A helical minibinder on a bacterial cyclophilin-like domain

The binder covers a surface of strands and loops on a bacterial cyclophilin TM1367-like domain-containing protein. The target's strands present the aromatic residues W40, Y45 and W70 along with the polar N38 and S47. Its loops add P54, P71, P72, A73, I85 and N95, and the charged D53, K92 and R96.

Target sequence: MPTPIRIVIKNLTLRAELNDSETAQAIASALPIESKANWWGDEIYFSTSVACDPAADARAEFEVGELGYWPPANAFCIFYGPTPISNGGKPKMANRGNPIGWVSDDTEKLHKLNKAATVRVELDQPEEEVSDGDC

Starting binder sequence: QYSEELLAFAYFVLQNILDKSKDGSFTYDEAFEAFKKYYERYGKEFGILSEEEIKELFKRILEDNGFELQ

This is the structural model for those sequences.
Amino acid sequence: MPTPIRIVIKNLTLRAELNDSETAQAIASALPIESKANWWGDEIYFSTSVACDPAADARAEFEVGELGYWPPANAFCIFYGPTPISNGGKPKMANRGNPIGWVSDDTEKLHKLNKAATVRVELDQPEEEVSDGDC
Amino acid sequence: QYSEELLAFAYFVLQNILDKSKDGSFTYDEAFEAFKKYYERYGKEFGILSEEEIKELFKRILEDNGFELQ
């Protein structure tokens, strides 16, 4: 089942969803995550403690608004435009990474961020839902 | 001639290796051995390379990016 999350970078909060993949669910179980954001073209990435191998559906090309995971650096990746190695404008990783979900909000705001920021990823739960999660 | 994809992969792998250095005193041989292991585990989609070919790639990334090793 999809896992709603929010991604907080400086003053920007983005809603997103992690998919049902093993990689995405391992990330969901490790939330909250706080790390230093890095930029590579129109990609934001940061290291996590989550170690996963490449998935069967791992791929190098992603879509604007898609979330990826890059196993060699345990990296959570947010794609919002081309990277330096892109062909035809689509986001592209250096090699294959695991698709882990999608940003739900408009990604255009990401183009305006100052670099050198902390990123935080956390579950996007209503306050009242916490009692249901205690079961 | 190395593809842009392979050069990007090698750069980020080497950067990750150097970032994990606890005291920043990685020797050339230590960094190379780590790089070779990362290539073997994650880089096979670029083809199976001999140790000598991996060494050439490693040297290329060091030179192109000015990485400093002890």
């Amino acid at each position: 089942m999809p896992t709603p999350i929010r991604i907080v970078i400086k003053n920007l909060t983005l809603r997103a969803e992690l998919n049902d993949s093993e990689t995405a669910q391992a990330i969901a179980s490790a939330l909250p995550i706080e790390s230093k954001a890095n930029w590579w073209g129109d990609e934001i990435y940061f290291s996590t403690s989550v170690a996963c191998d490449p998935a069967a559906d791992a791929r190098a090309e992603f879509e604007v608004g898609e979330l990826g995971y890059w196993p060699p650096a345990n990296a959570f990746c947010i794609f919002y435009g081309p990277t330096p190695i892109s062909n035809g404008g689509k986001p592209k990783m250096a090699n294959r990474g695991n698709p882990i979900g999608w940003v739900s909000d408009d990604t255009e705001k990401l183009h305006k961020l100052n670099k050198a920021a902390t990123v935080r990823v956390e579950l996007d739960q209503p306050e009242e839902e916490v009692s249901d999660g205690d079961c | 001639q190395y593809s842009e994809e392979l050069l990007a992969f090698a750069y980020f792998v080497l950067q990750n290796i150097l970032d994990k250095s606890k005291d920043g005193s990685f020797t050339y041989d230590e960094a190379f051995e780590a790089f070779k292991k990362y290539y073997e585990r994650y880089g096979k989609e670029f083809g199976i390379l001999s140790e000598e070919e991996i060494k050439e790639l490693f040297k290329r990334i060091l030179e192109d990016n000015g990485f400093e090793l002890q």

The 70-residue binder meets this surface with its first and second helices. Each round makes one or more replacements in the parent, the best design so far, and is judged against it. All structures and changes in binding described here come from calculation, and none has been observed in an experiment.

The first round makes F12L in helix 1, where phenylalanine lies against the target's W40 and W70. Predicted binding is improved, and the variant becomes the parent. Leucine keeps both tryptophans and also reaches the target's Y45. Nearby, the binder's F9 gains P72 and its N16 trades a hydrogen bond to the P72 backbone for one to S47, while its Y42 leaves P54. The smaller side chain probably lets the helix settle better among the aromatic rings.

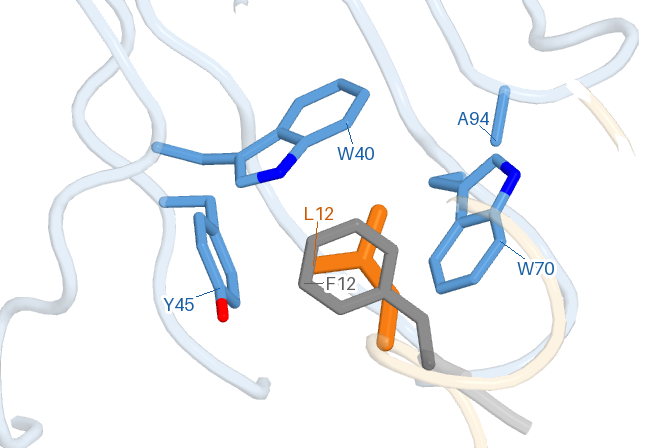
F12L with the target's W40, Y45, W70 and A94; in the close-ups the old side chain is gray, the new one orange and the target's residues blue. These views use one predicted model apiece and draw its polar contacts as dashes; only those that persist from model to model count as bonds in the text.

Round 2 tries Y38L in helix 2, removing a ring that rests on the target's P72. Predicted binding is unchanged and the parent stays. Leucine only grazes the proline, while the binder's V13 picks up the target's W70. The ring seems dispensable, unless that new contact compensates.

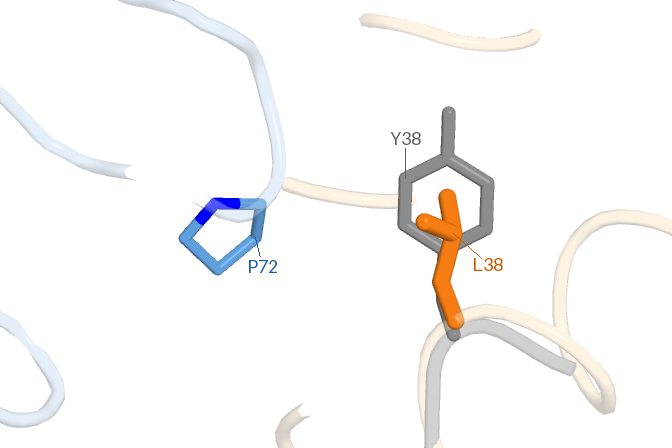
Y38L beside the target's P72.

Round 3 combines A8I+F9L+D19L in helix 1. A8 sits against the target's W40 and I85, F9 covers W70, P72 and N95, and D19 brushes K36 and N38. The variant is predicted to bind much more weakly and is dropped. It cannot be placed reliably on the target. Crowding at position 8 or loss of the broad ring at 9 could be responsible, but the effects cannot be separated.

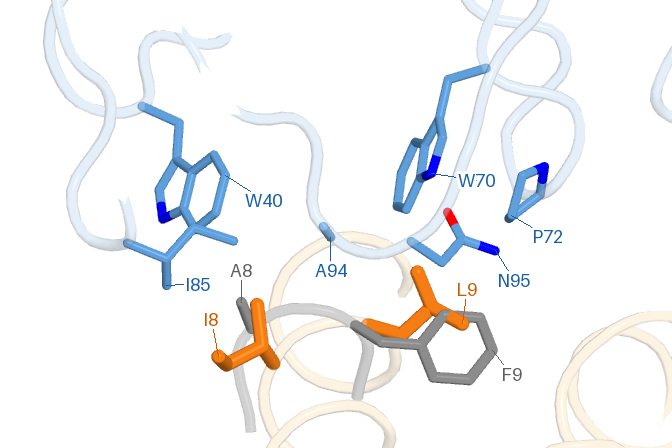
A8I and F9L with the target's W40, W70, P72, I85, A94 and N95.

In round 4, E5R+Q15Y+E45R alters a salt bridge to the target's K92, a hydrogen bond to its Y45 and a contact with its N95, respectively. The calculation strongly disfavors the set, and the parent stands. No dependable pose emerges. Turning two acids into arginines near the target's K92 and R96 plausibly causes repulsion, though the tyrosine may also contribute.

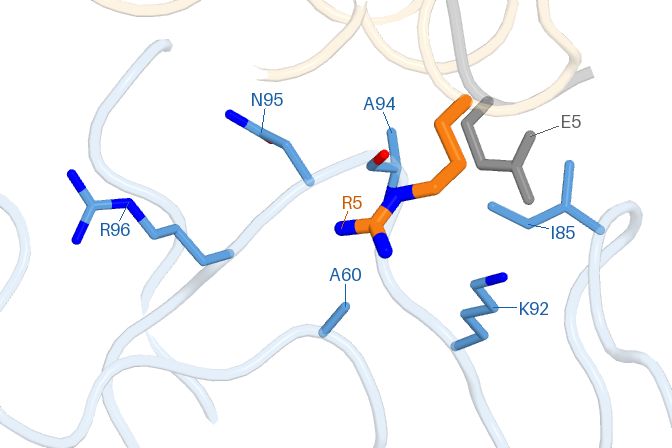
E5R, laid onto the parent's pose, with the target's A60, I85, K92, A94, N95 and R96.

Round 5 makes E45K alone. This helix 2 glutamate lies on the target's N95, and in the starting design it also paired with R96. Predicted affinity is far lower, so the glutamate stays. Again the binder's position is uncertain. A positive charge beside the target's R96 is the likely fault, and it could account for round 4 as well.

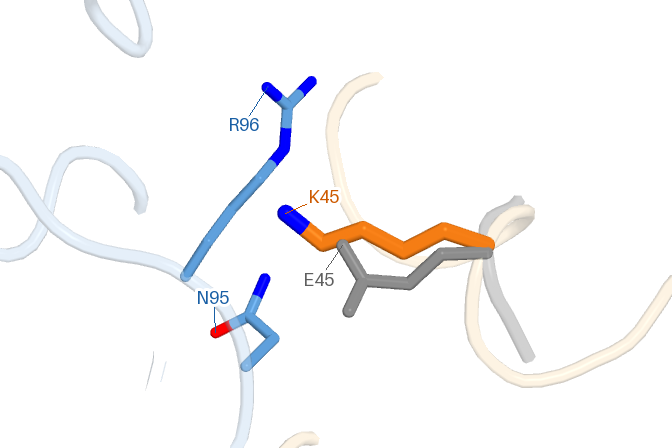
E45K, laid onto the parent's pose, near the target's N95 and R96.

Round 6 introduces R41E, at a helix 2 arginine that forms a salt bridge with the target's D53. Predicted binding is reduced and the replacement is rejected. Glutamate finds no lasting partner, and the binder's N16 loses its bond to the target's S47. An attraction to D53 has presumably become a repulsion.

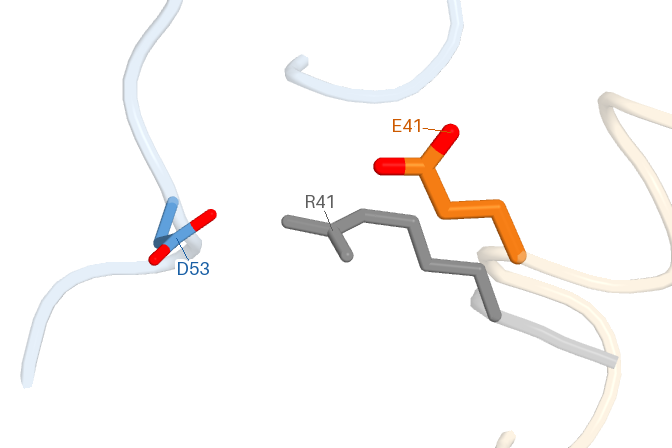
R41E beside the target's D53.

Round 7 turns to Q15R in helix 1, where glutamine hydrogen-bonds to the target's Y45. The variant is predicted to bind more tightly and takes over as parent. Arginine preserves that bond and adds one to the backbone of the target's W39. Its length and multiple donor groups probably allow it to serve both partners.

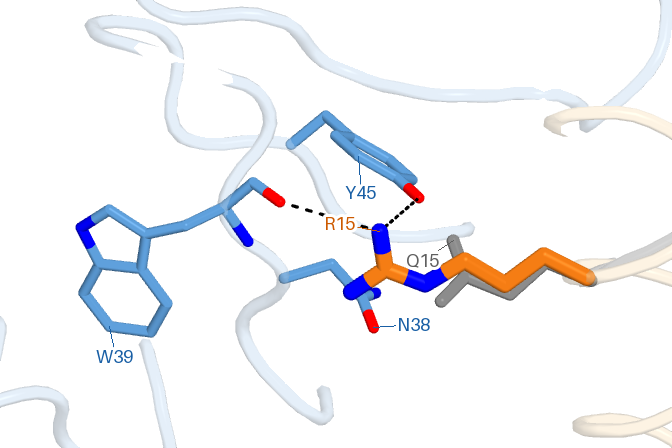
Q15R with the target's N38, W39 and Y45.

Round 8 applies E4K+A8V+L12I along helix 1. E4 touches the target's I85, A8 touches W40 and I85, and L12 lies among W40, Y45 and W70. Predicted binding is sharply reduced, and none of these is kept. The calculation settles on no convincing complex. Valine and isoleucine branch close to the backbone, which suits a helix less well and may obstruct close packing, but the charge reversal cannot be excluded.

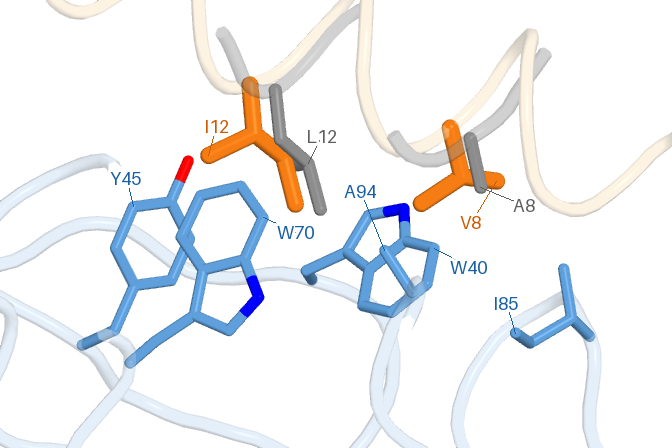
L12I and A8V with the target's W40, Y45, W70, I85 and A94.

Round 9 tests E5I+F9M+L12I. E5 pairs with the target's K92, F9 rests on W70, P72 and N95, and L12 fills the aromatic patch. The combination is predicted to be very harmful and is discarded. Without a trustworthy pose, the cause stays open. L12I is shared with round 8, but the lost salt bridge or missing ring could matter as much.

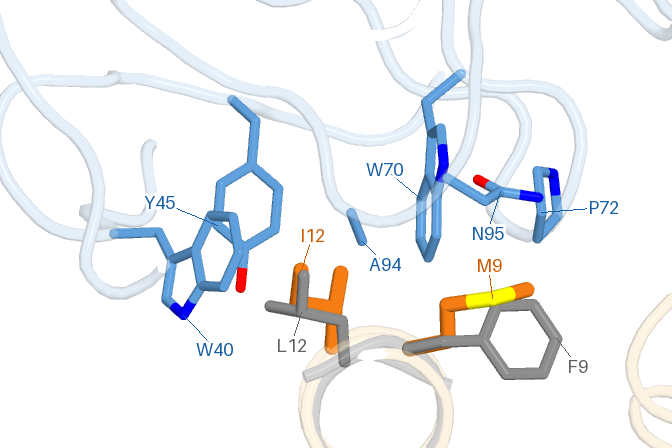
L12I and F9M with the target's W40, Y45, W70, P72, A94 and N95.

Round 10 makes R41K, at the binder's salt bridge to the target's D53. Predicted affinity is about the same, and the parent keeps arginine. Lysine hardly reaches the aspartate. Together with R41E, this suggests that the sign of the charge matters more than a close pairing.

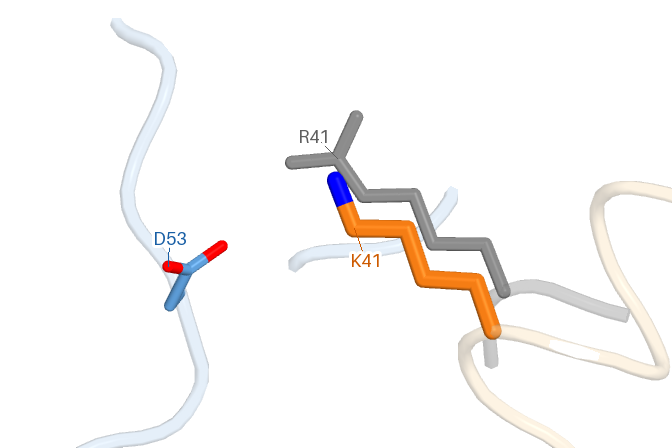
R41K beside the target's D53.

Round 11 brings A8F+N16S+F46L. A8 adjoins the target's W40 and I85, N16 bonds to S47 and leans on A73, and F46 in helix 2 meets N95. The variant is heavily disfavored by the calculation and set aside. F8 adds the target's P84 to its contacts and L46 retains N95, but S16 loses S47 and scarcely meets A73. The binder's E45 also leaves N95, while its E5, V13 and Y42 gain packing. Extra contacts need not mean a better fit: the large ring may displace the helix, or serine may be too short.

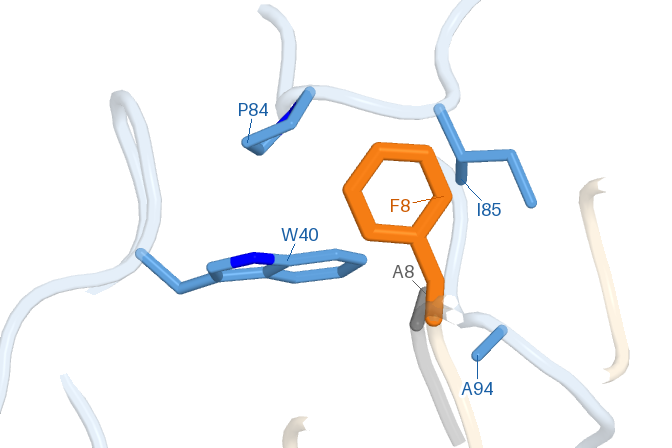
A8F with the target's W40, P84, I85 and A94.

Round 12 makes L14T+N16H+Y42F. L14 has no regular contact with the target, N16 engages its S47 and A73, and Y42 in helix 2 lies on its P71 and P72. Predicted affinity is higher, and all three replacements pass into the parent. T14 stays clear of the target, H16 keeps A73 without the S47 bond, and F42 keeps both prolines. The binder's R15 gains a hydrogen bond to the target's N38. That bond may help, but the contacts do not reveal which replacement is responsible.

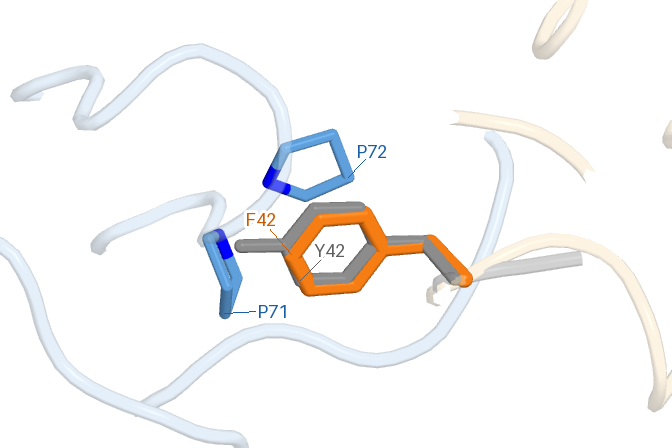
Y42F against the target's P71 and P72.

Round 13 follows with D19Q+Y38R+F42Y. D19 only skims the target's N38, the binder's Y38 rests on P72, and F42 covers P71 and P72. The calculation favors this set, which becomes the parent. Q19 hydrogen-bonds to the target's N38, and R38 to the backbone of P72. The restored Y42 holds both prolines and adds packing on P54, a hydrogen bond to D53 and a backbone hydrogen bond to N95, while the binder's V13 meets W70. Polar groups that reach partners around the nonpolar patch probably explain the gain, though none is tested alone.

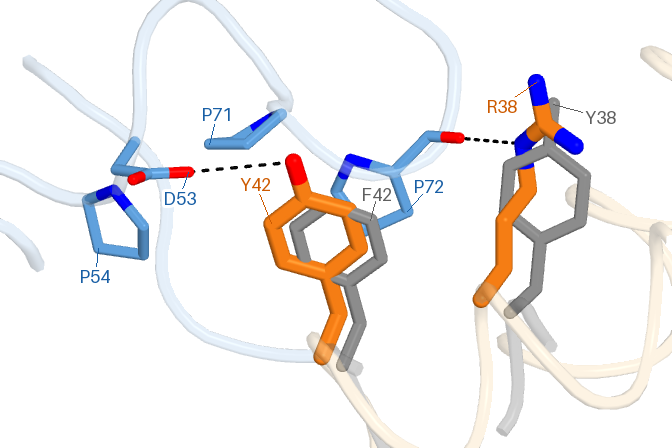
F42Y and Y38R with the target's D53, P54, P71 and P72.

In round 14 the replacements are Y11F+K37A+E40R. Y11 in helix 1 grazes the target's W40, and the binder's K37 and E40 in helix 2 have no stable contacts. Predicted binding is unchanged, so the parent remains. The new residues are just as peripheral, which probably explains the tolerance.

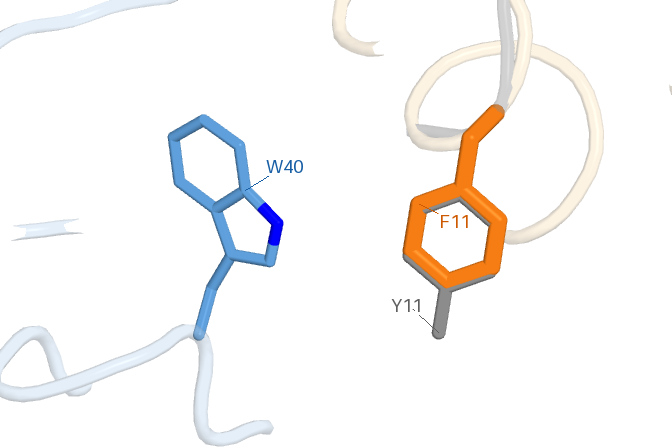
Y11F near the target's W40.

Round 15 places E4P near the beginning of helix 1, where glutamate now only brushes the target's I85. The replacement is predicted to be harmless but is not adopted. Proline makes the same faint contact, and it is generally accommodated in the first turn of a helix.

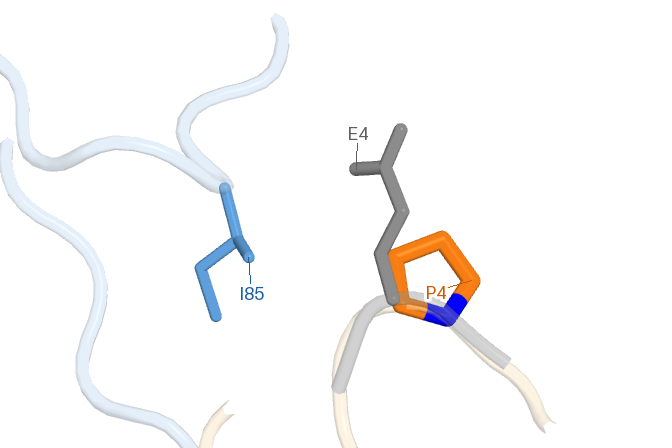
E4P near the target's I85.

Round 16 tries A34L, at a helix 2 position with no consistent target contact. Predicted affinity holds level and alanine is retained. Leucine finds no partner either, so the added bulk apparently lies outside the interface.

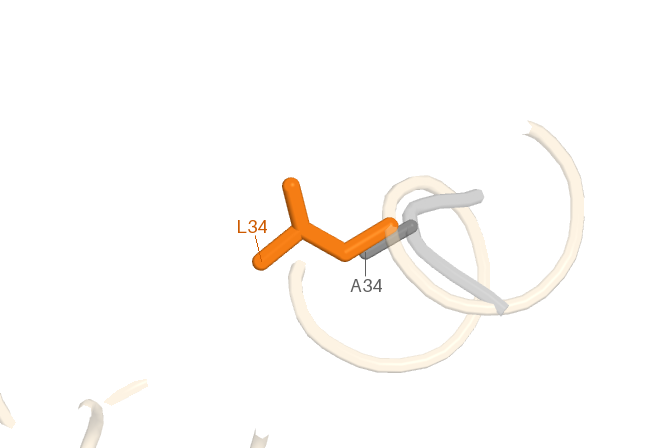
A34L, with no target residue close enough to be drawn.

Round 17 combines Y28A+D29E+E40R, all helix 2 positions that make no sustained contact with the target. The calculation neither favors nor disfavors them, and the parent continues. The new side chains also stay off the target, a likely reason for the indifference.

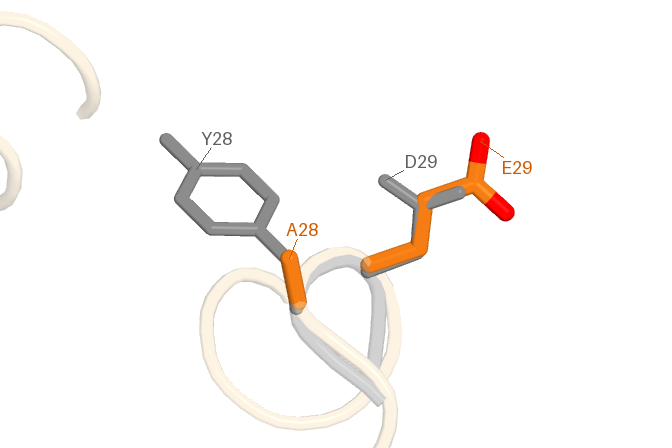
Y28A and D29E, with no target residue close enough to be drawn.

Round 18 takes Y11F alone, at the binder's glancing contact with the target's W40. Predicted binding is again unchanged, and tyrosine stays. Phenylalanine touches just as lightly, suggesting that the hydroxyl contributes little.

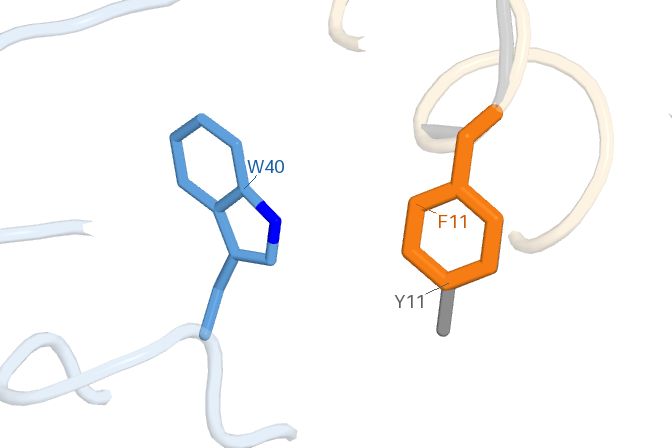
Y11F on its own, beside the target's W40.

Round 19 repeats R41K in the current parent, whose arginine still pairs with the target's D53. The exchange is predicted to be harmless, and the parent is kept. This time lysine does form the salt bridge, supporting the inference that either basic residue serves.

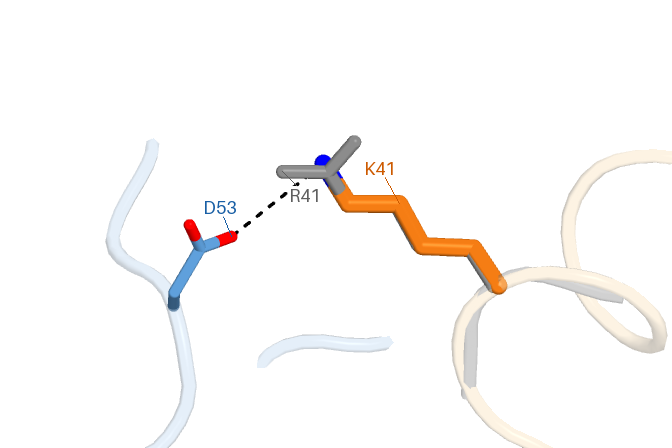
R41K in this parent, with the target's D53.

The best design is the one from round 13, which differs from the start by F12L+L14T+Q15R+N16H+D19Q+Y38R. It is predicted to bind much more tightly than the starting design, with a confidently modelled interface. In that model the binder's H16 hydrogen-bonds to the target's S47, while the earlier bonds of R15 are not among the steady contacts.

Final binder sequence: QYSEELLAFAYLVTRHILQKSKDGSFTYDEAFEAFKKRYERYGKEFGILSEEEIKELFKRILEDNGFELQ

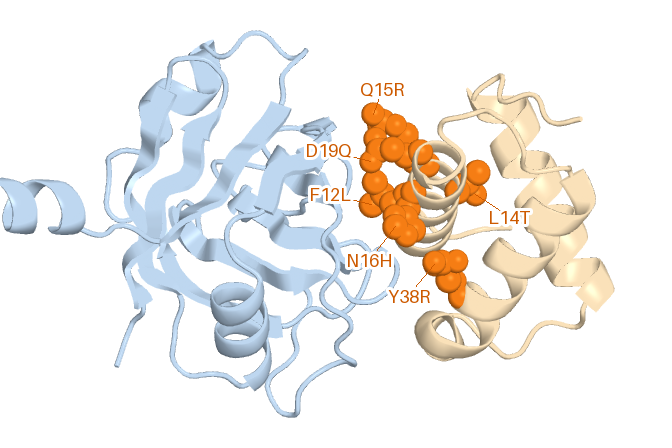
The whole final complex, with the target pale blue, the binder pale orange and the side chains that differ from the start as orange spheres.

The predictions favor a binder that lays a closely fitted nonpolar helix face over the target's W40, Y45 and W70. Leucine is preferred to phenylalanine at binder position 12, supported by a small A8, an aromatic F9 and V13. Larger residues at 8, aliphatic ones at 9 and isoleucine at 12 appear only in strongly disfavored combinations, so they call for caution although none is individually shown to be at fault. On helix 2, an aromatic ring at 42 covers the target's P71 and P72, and F46 meets N95.

Around this core, the predictions favor hydrogen-bonding side chains: arginine at binder position 15 and, as parts of favored combinations, histidine at 16, glutamine at 19, arginine at 38 and tyrosine at 42. They also favor complementary charges, with arginine or lysine at 41 facing the target's D53, glutamate at 45 near N95 and R96, and probably glutamate at 5 facing K92. An acid at binder position 41 and a basic residue at 45 are the clearest things to avoid.